A binder to this site on a DUF1654 domain-containing protein from Pseudomonas must cover nonpolar side chains on a largely helical surface while satisfying the charged and hydrogen-bonding groups around them. All structures and binding outcomes described here are computed, and none has been tested by experiment.

Target sequence: MPSPAFTTSKPSSSYESAGRRLQALIAAPSVQKVQAVTVARLDHESPEDWQRLLDEIGETSGVRVETLEGGTVRIGWREYCDA

Starting minibinder: SKKNIKNTLKLLLFLMKRFSNEERLIFRSEKGRIEIERVSDKTLRVILRDKKGKERVYELDYNDENVVEKLARIMEDFMREVGDYDFYLSLEPQ

The predicted pose of the binder on its target:
């Protein structure tokens, strides 16, 4: 519900908003079980900030980022080798 | 073969660093609880609590290039001690 007229509303940084959303998705039980999540950019998240976030995540060793058709992204961090 | 928590920790600590100290990572099971919080720019506090209420506390250097390995070892040793690897993550505000 919107705040009363005396409060101001500031848009969150698109980058920060996307990062917090991804953090929450990663915490979901089903995602934790599989250690992968498929996610798409939301309309209010700028493509530049979204891509920057994904690039930085992909620099983390052991984390794979795959862009799918339609702009959906699969992020996976499950280790399958050495089993 | 067993899932490795190291990559989960790498991703979570990366995100935690970007969003400051506003959230705690809490791994829960029926046998115990692991809390991870950033208490300063340089310090992670790890709190292990078993179902009997016994608590252990570790502090790790968040900027140590081996922090993920050290954290993973602490967590894995605790999971083995309590006999349960089915811990689930939640995020809680500090």
């Amino acid at each position: 519900m919107p705040s009363p007229a005396f409060t101001t509303s500031k848009p969150s940084s698109s980058y920060e908003s996307a990062g917090r959303r991804l953090q929450a998705l990663i915490a979901a039980p089903s995602v934790q079980k599989v250690q992968a999540v498929t996610v798409a950019r939301l309309d209010h998240e700028s493509p530049e900030d979204w891509q920057r976030l994904l690039d930085e995540i992909g620099e983390t060793s052991g984390v794979r980022v795959e862009t799918l058709e339609g702009g959906t992204v699969r992020i996976g961090w499950r280790e399958y080798c050495d089993a | 073969s067993k899932k490795n928590i190291k990559n989960t920790l790498k991703l979570l600590l990366f995100l935690m660093k970007r969003f400051s100290n506003e959230e705690r990572l809490i791994f829960r099971s029926e046998k115990g609880r692991i809390e991870i919080e950033r208490v300063s720019d340089k310090t992670l506090r790890v709190i292990l609590r078993d179902k009997k209420g016994k608590e252990r506390v570790y502090e790790l250097d968040y900027n140590d290039e081996n922090v993920v390995e050290k954290l993973a070892r602490i967590m894995e040793d605790f999971m083995r001690e309590v006999g349960d690897y089915d811990f689930y993550l939640s995020l809680e505000p500090q």

The binder meets the target mainly through its first helix, the flanking loops and its fifth strand. Residues belong to the binder unless marked as the target's. Each mutant is made from the running best, initially the starting design, and its mutations are carried forward only where stated.

Asn4→Asp and Leu91→Tyr together change a loop residue that hydrogen-bonds to target Glu79 and a strand residue resting on target Gln23 and Ala27. Carrying both, the binder is predicted to bind worse than the running best. Asp4 instead makes a backbone hydrogen bond with target Gln35, Tyr91 has no stable partner, and Asn7, Lys10 and Leu11 lose contacts. Repulsion from target Glu79 or a poorly fitting tyrosine could be responsible.

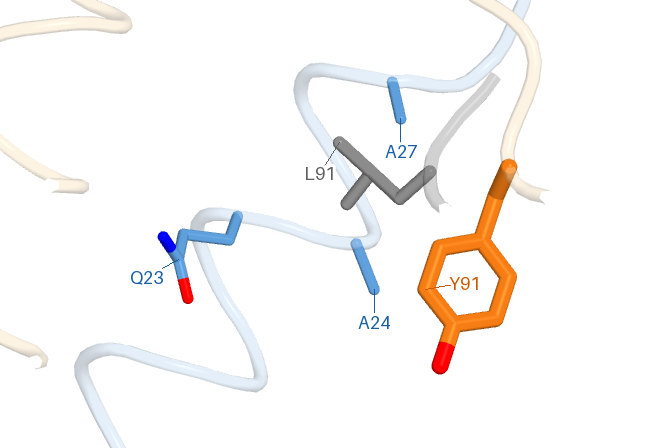
Leu91→Tyr beside target Gln23, Ala24 and Ala27, with the old side chain in gray, the new one in orange and target residues in blue. Only one of the repeated predictions is pictured each time, with dashes for its possible hydrogen bonds; some don't hold up in repeat predictions, and the text doesn't count them.

Lys3→Phe replaces a loop residue lying against target Gln35. Relative to the running best, the mutation weakens the modelled association. Phe3 touches the same glutamine, so the contacts do not explain the loss.

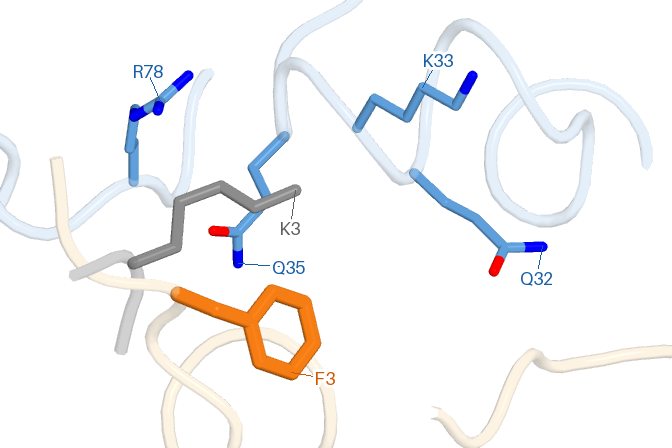
Lys3→Phe with target Gln32, Lys33, Gln35 and Arg78.

Asn4→Leu exchanges the amide that bonds to target Glu79 for a hydrocarbon of similar size. This mutant is expected to bind far more loosely than the running best. It cannot be placed reliably on the target, perhaps because the lost hydrogen bond helps anchor the start of the helix.

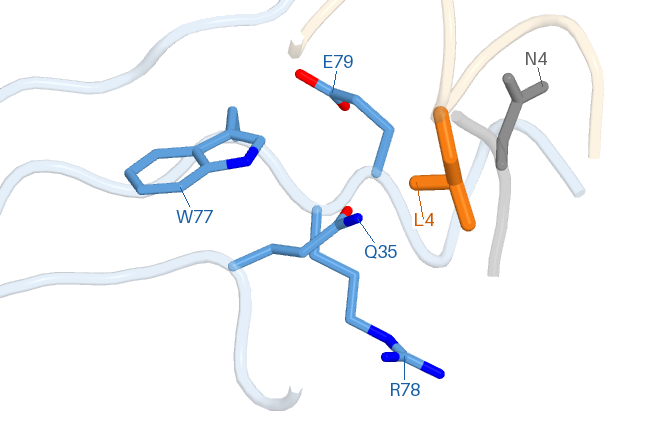
Asn4→Leu with target Gln35, Trp77, Arg78 and Glu79.

Leu15→Val shortens a first-helix residue that touches target Gln23. In the model, this appears to leave the binder much worse at binding. No dependable bound arrangement emerges. Valine has less reach and, being β-branched, suits a helix less well; either could matter.

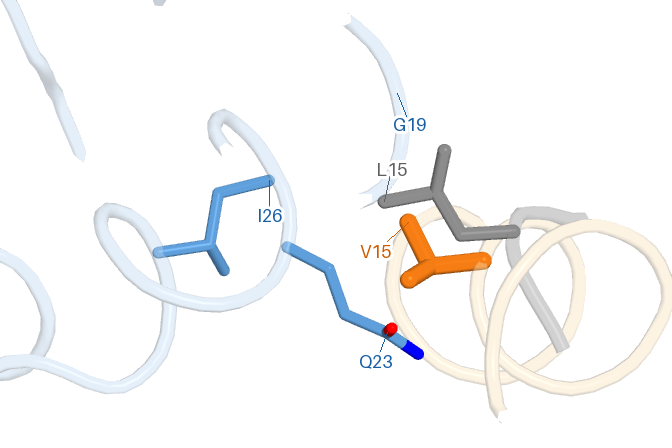
Leu15→Val, overlaid on the earlier design's pose, with target Gly19, Gln23 and Ile26.

Leu15→Phe puts an aromatic ring at that same contact with target Gln23. With this mutation, predicted binding rises sharply, and the mutant becomes the running best. Phe15 reaches target Gly19, Leu22, Gln23, Ile26 and Ile57. Nearby, Phe14 gains target Leu53, and Leu11 trades target Ile57 for target Val63. The ring probably fills a hollow beside the target glycine, which has no side chain, burying nonpolar surface that leucine cannot reach.

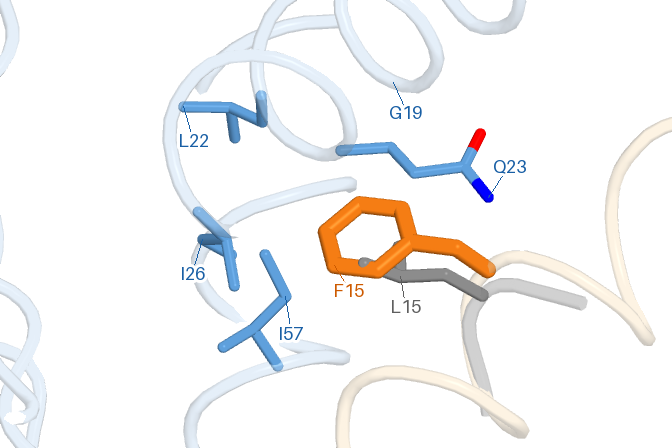
Leu15→Phe with target Gly19, Leu22, Gln23, Ile26 and Ile57.

Ser20→Glu adds a negative charge at a loop position that grazes target Arg20. The resulting binder is predicted to bind less well than the running best. Glu20 forms no salt bridge or other lasting contact, although Asn21 gains a hydrogen bond to that arginine. An unfavorable shift of the loop is possible, but the cause is unclear.

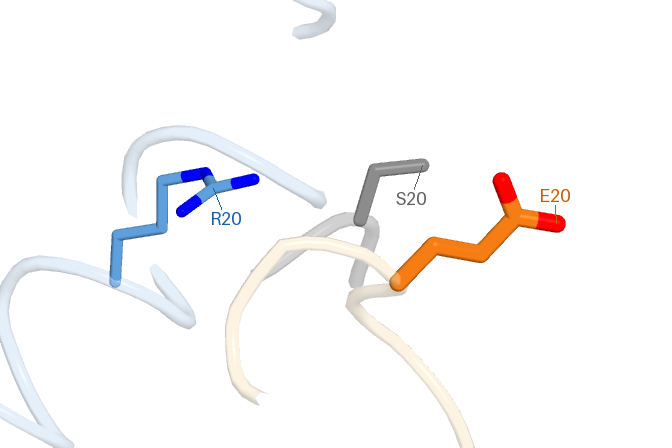
Ser20→Glu with target Arg20.

Phe15→Asn and Tyr88→Phe alter the ring lying among target Leu22, Ile26 and Ile57, and a strand residue that touched target Pro29 at the start but now has no firm contact. Together they greatly weaken the computed association, and the binder's position becomes uncertain. A small polar amide in the nonpolar hollow is the likelier cause, though the two effects are not separated.

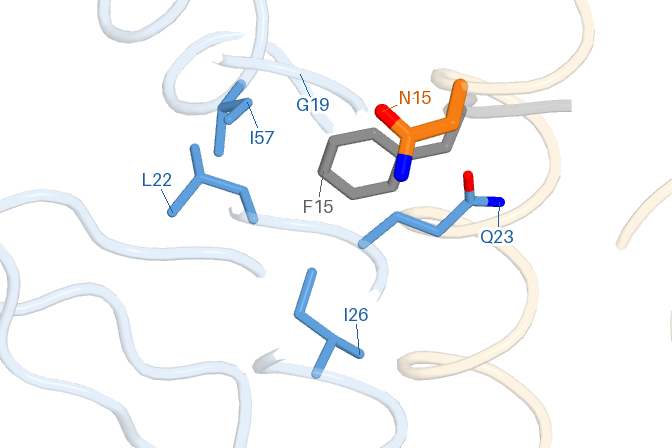
Phe15→Asn with target Gly19, Leu22, Gln23, Ile26 and Ile57.

Lys10→His and Tyr88→Glu change a helix residue that touches target Thr60 and hydrogen-bonds to target Ser61, along with the same unengaged strand residue. The mutant is expected to bind more tightly than the running best, and both mutations are carried forward. His10 rests on target Ser61 without the hydrogen bonds, and Glu88 meets target Pro29. A less flexible side chain at position 10 or the renewed strand contact may help, but neither can be credited alone.

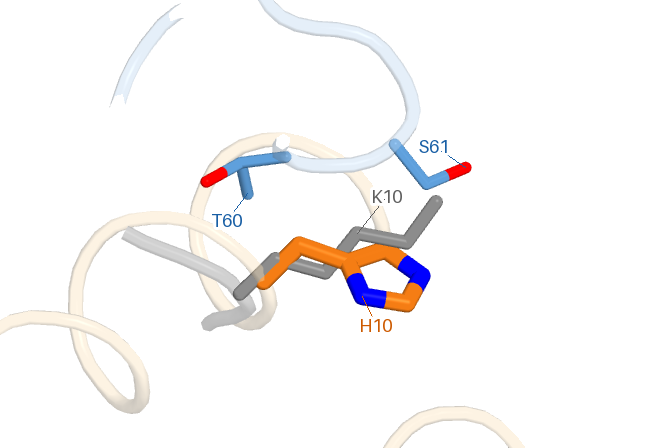
Lys10→His with target Thr60 and Ser61.

His10→Arg and Leu12→Gln replace the histidine on target Ser61 and a helix residue with no regular target partner. In the model, the pair leaves the binder worse at binding. Arg10 keeps the serine contact, Gln12 only brushes target Gln23 and Ile26, and Leu89 loses target Ala27. That loss suggests a shift in how the strand sits, which either mutation might cause.

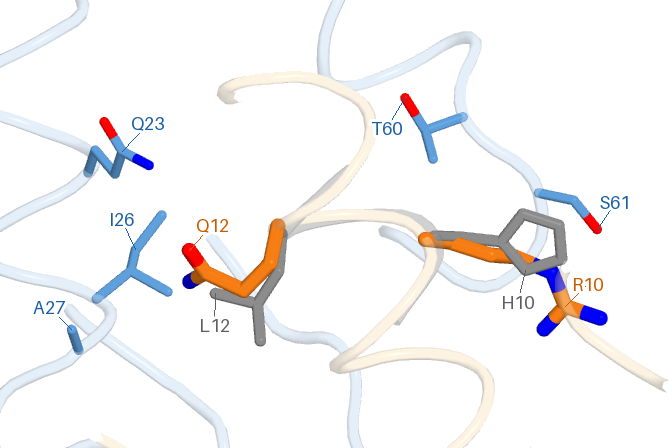
His10→Arg and Leu12→Gln with target Gln23, Ile26, Ala27, Thr60 and Ser61.

Glu22→Lys reverses the charge of a loop residue that does not engage the target. Predicted binding stays roughly flat, and the running best is retained. Lys22 also finds no partner, so the charge is probably too remote to matter.

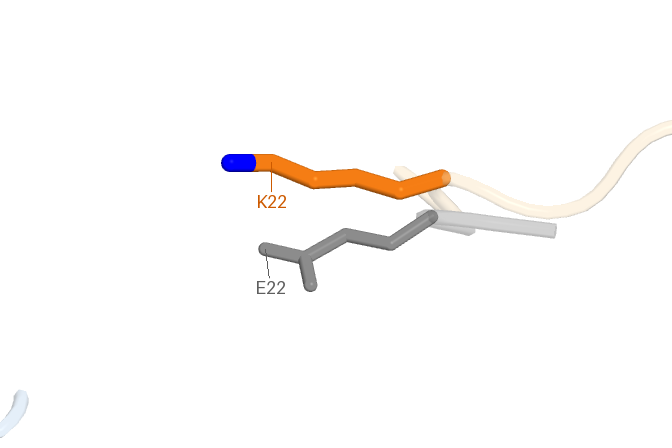
Glu22→Lys, with no target residue near enough to be drawn.

Phe15→Leu restores the original residue where the ring spans target Gly19, Leu22, Gln23, Ile26 and Ile57. Carrying leucine again, the binder is predicted to bind worse than the running best. Leu15 touches only target Gln23, and Phe14 loses target Leu53. This supports the idea that the ring both fills the hollow and helps seat its neighbor.

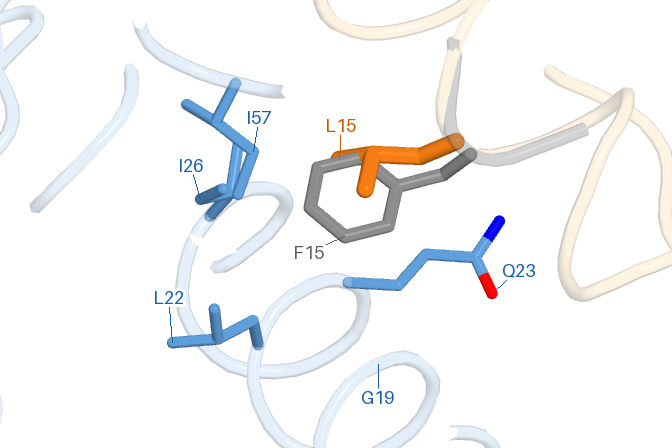
Phe15→Leu with target Gly19, Leu22, Gln23, Ile26 and Ile57.

Phe15→Leu and Arg18→Lys combine that reversion with a change to the helix residue that forms a salt bridge with target Glu56. Relative to the running best, they weaken the modelled association severely. The same packing is lost, and Lys18 leaves the bridge to lie against target Tyr15, near the like charge of target Arg52. Because the reversion alone costs less, lysine appears to add harm, plausibly because it lacks arginine's reach and broad hydrogen-bonding head.

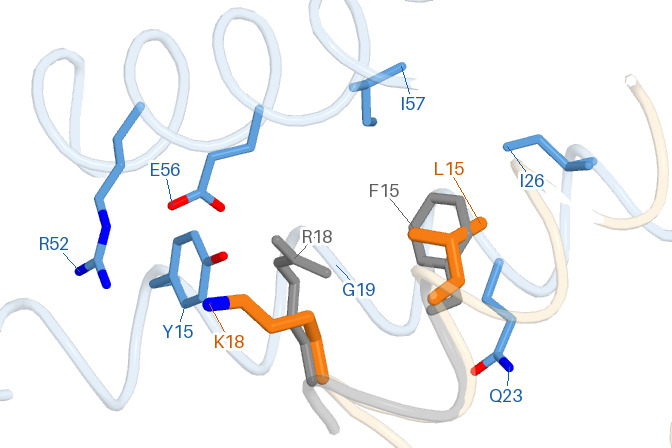
Phe15→Leu and Arg18→Lys with target residues including Tyr15, Gln23, Arg52 and Glu56.

Phe14→Tyr adds a hydroxyl to the helix ring that contacts target Leu53, Glu56 and Ile57. The mutant is expected to bind more loosely than the running best. Tyr14 keeps those contacts and adds a hydrogen bond to target Glu56. The bond may not repay the cost of stripping water from the hydroxyl, or it may compete with Arg18 for the carboxylate.

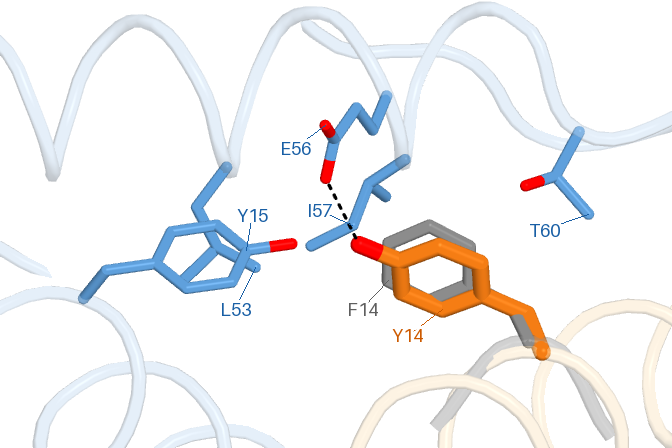
Phe14→Tyr with target Tyr15, Leu53, Glu56, Ile57 and Thr60.

Asn7→Phe replaces a helix residue that sits against target Gly62 and Trp77 and hydrogen-bonds to their backbone. In the model, the binder appears worse at binding. Phe7 touches target Ser61, Gly62 and Trp77 but cannot make those bonds, so it probably covers backbone polar groups without satisfying them.

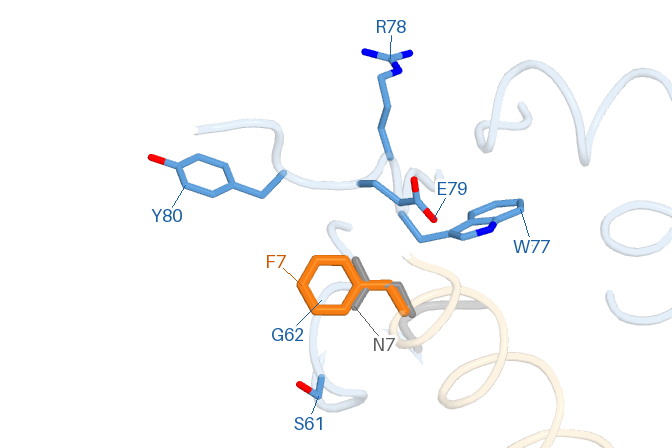
Asn7→Phe with target residues including Ser61, Gly62 and Trp77.

Phe14→Ile and Leu91→Phe remove the ring on target Leu53, Glu56 and Ile57 and add one at the strand contact with target Gln23 and Ala27. When both are applied, predicted binding falls steeply. No well-defined complex results, so contacts cannot apportion the loss. Isoleucine may cover the patch poorly, and phenylalanine may crowd the strand.

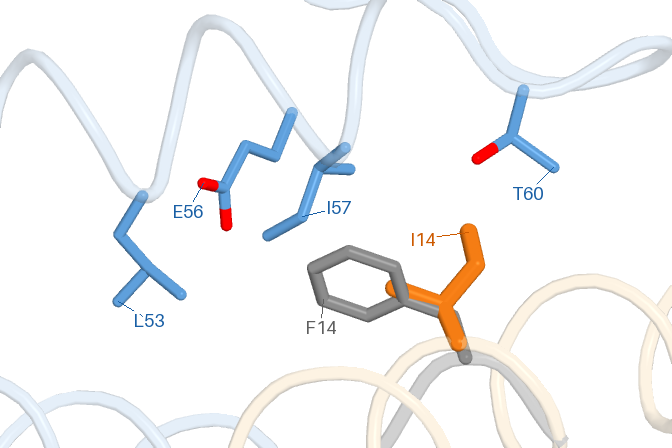
Phe14→Ile with target Leu53, Glu56, Ile57 and Thr60.

His10→Arg and Asn21→Asp change the residue on target Ser61 and a loop residue in marginal contact with target Arg20. Carrying both, the binder is predicted to bind much like the running best, which stays in place. Arg10 still meets the serine, while Asp21 has no persistent contact. Unless the effects cancel, arginine is tolerated here, which points to Leu12→Gln as the source of the earlier paired loss.

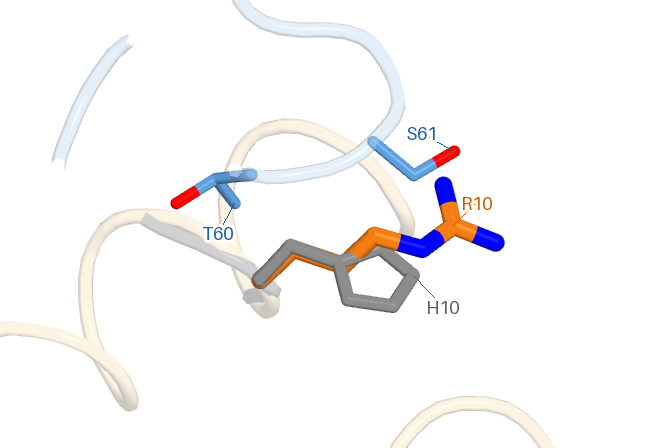
His10→Arg with target Thr60 and Ser61.

Leu91→Phe, now alone, enlarges the strand residue on target Gln23 and Ala27. It weakens the computed association relative to the running best. Phe91 has the same partners, suggesting that this surface has no use for extra bulk. The loss is smaller than when Phe14→Ile accompanies it, implying that the isoleucine carries its own cost.

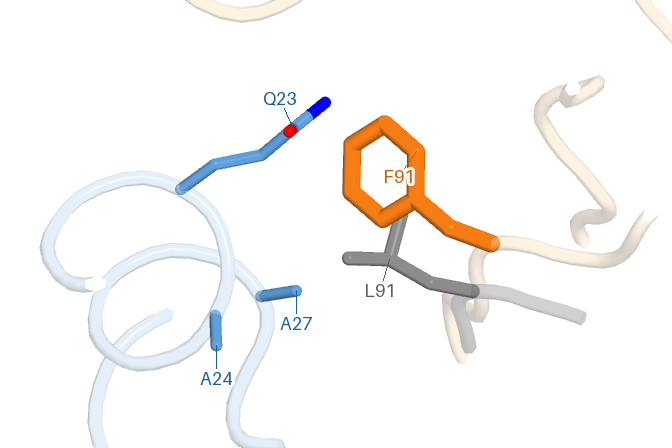
Leu91→Phe with target Gln23, Ala24 and Ala27.

Phe14→Ile and Leu89→Ser replace the ring on target Leu53, Glu56 and Ile57 and a strand leucine on target Ala27 and Gln32. The mutant is expected to bind far more loosely than the running best, and its placement is unresolved. Both mutations remove nonpolar surface. Since both mutants containing Ile14 fare very poorly, that residue is suspect, while the serine's share remains unknown.

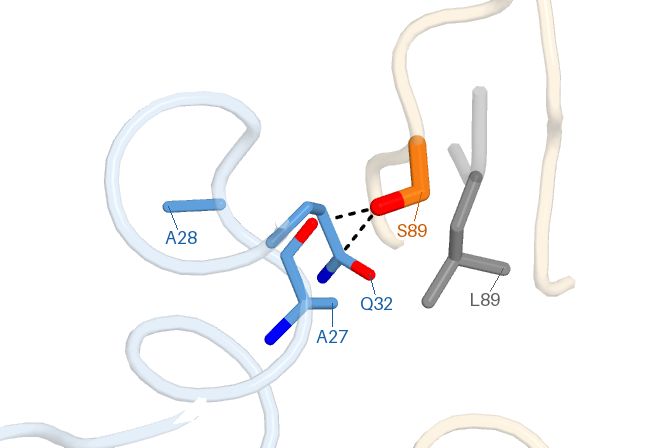
Leu89→Ser with target Ala27, Ala28 and Gln32.

Asn63→Asp introduces a charge at a loop position with no settled target contact. In the model, the binder is essentially no better or worse at binding, and the mutation is not kept. Asp63 likewise stays out of the interface, which probably explains the indifference.

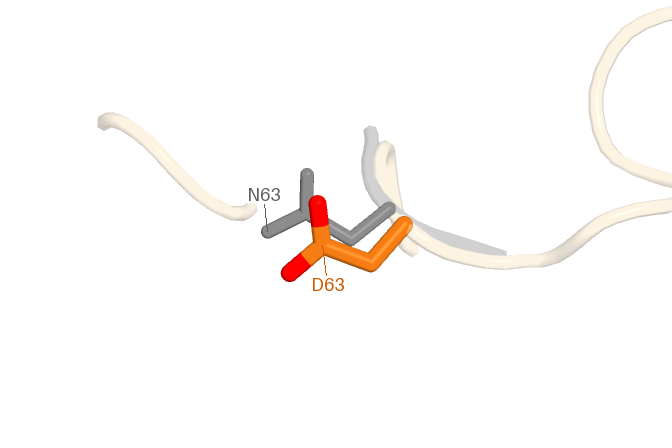
Asn63→Asp, with no target residue near enough to be drawn.

The best design overall carries Lys10→His, Leu15→Phe and Tyr88→Glu. It is predicted to bind far better than the starting design, and its interface is modelled with confidence.

Final sequence: SKKNIKNTLHLLLFFMKRFSNEERLIFRSEKGRIEIERVSDKTLRVILRDKKGKERVYELDYNDENVVEKLARIMEDFMREVGDYDFELSLEPQ

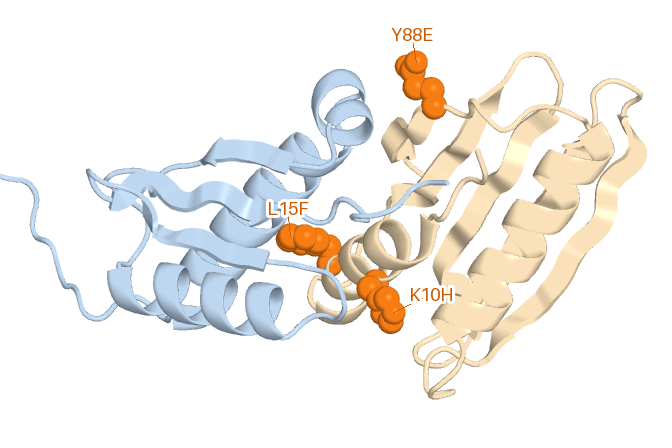
The final complex, with the target in pale blue, the binder in pale orange and the side chains that differ from the start as orange spheres.

The predictions favor a helix with a nonpolar, aromatic center: Phe15 against target Gly19, Leu22, Gln23, Ile26 and Ile57, and Phe14 against target Leu53, Glu56 and Ile57. Around it they favor specific polar partners, with Asn4 bonding to target Glu79, Asn7 to the backbone of target Gly62 and Trp77, and Arg18 pairing with target Glu56. Thr8, Leu11 and Phe19 also make contacts, although their alternatives are untested. On the strand, Leu89 and Leu91 cover target Ala27, with leucine preferred to phenylalanine at position 91, and Glu88 is favored jointly with the helix residue His10.

The predictions argue against smaller side chains at position 15, tyrosine or isoleucine at 14, lysine at 18, and hydrophobic replacements at 3, 4 and 7. Acidic residues placed near target Arg20 and charge changes in loops away from the interface bring no computed gain.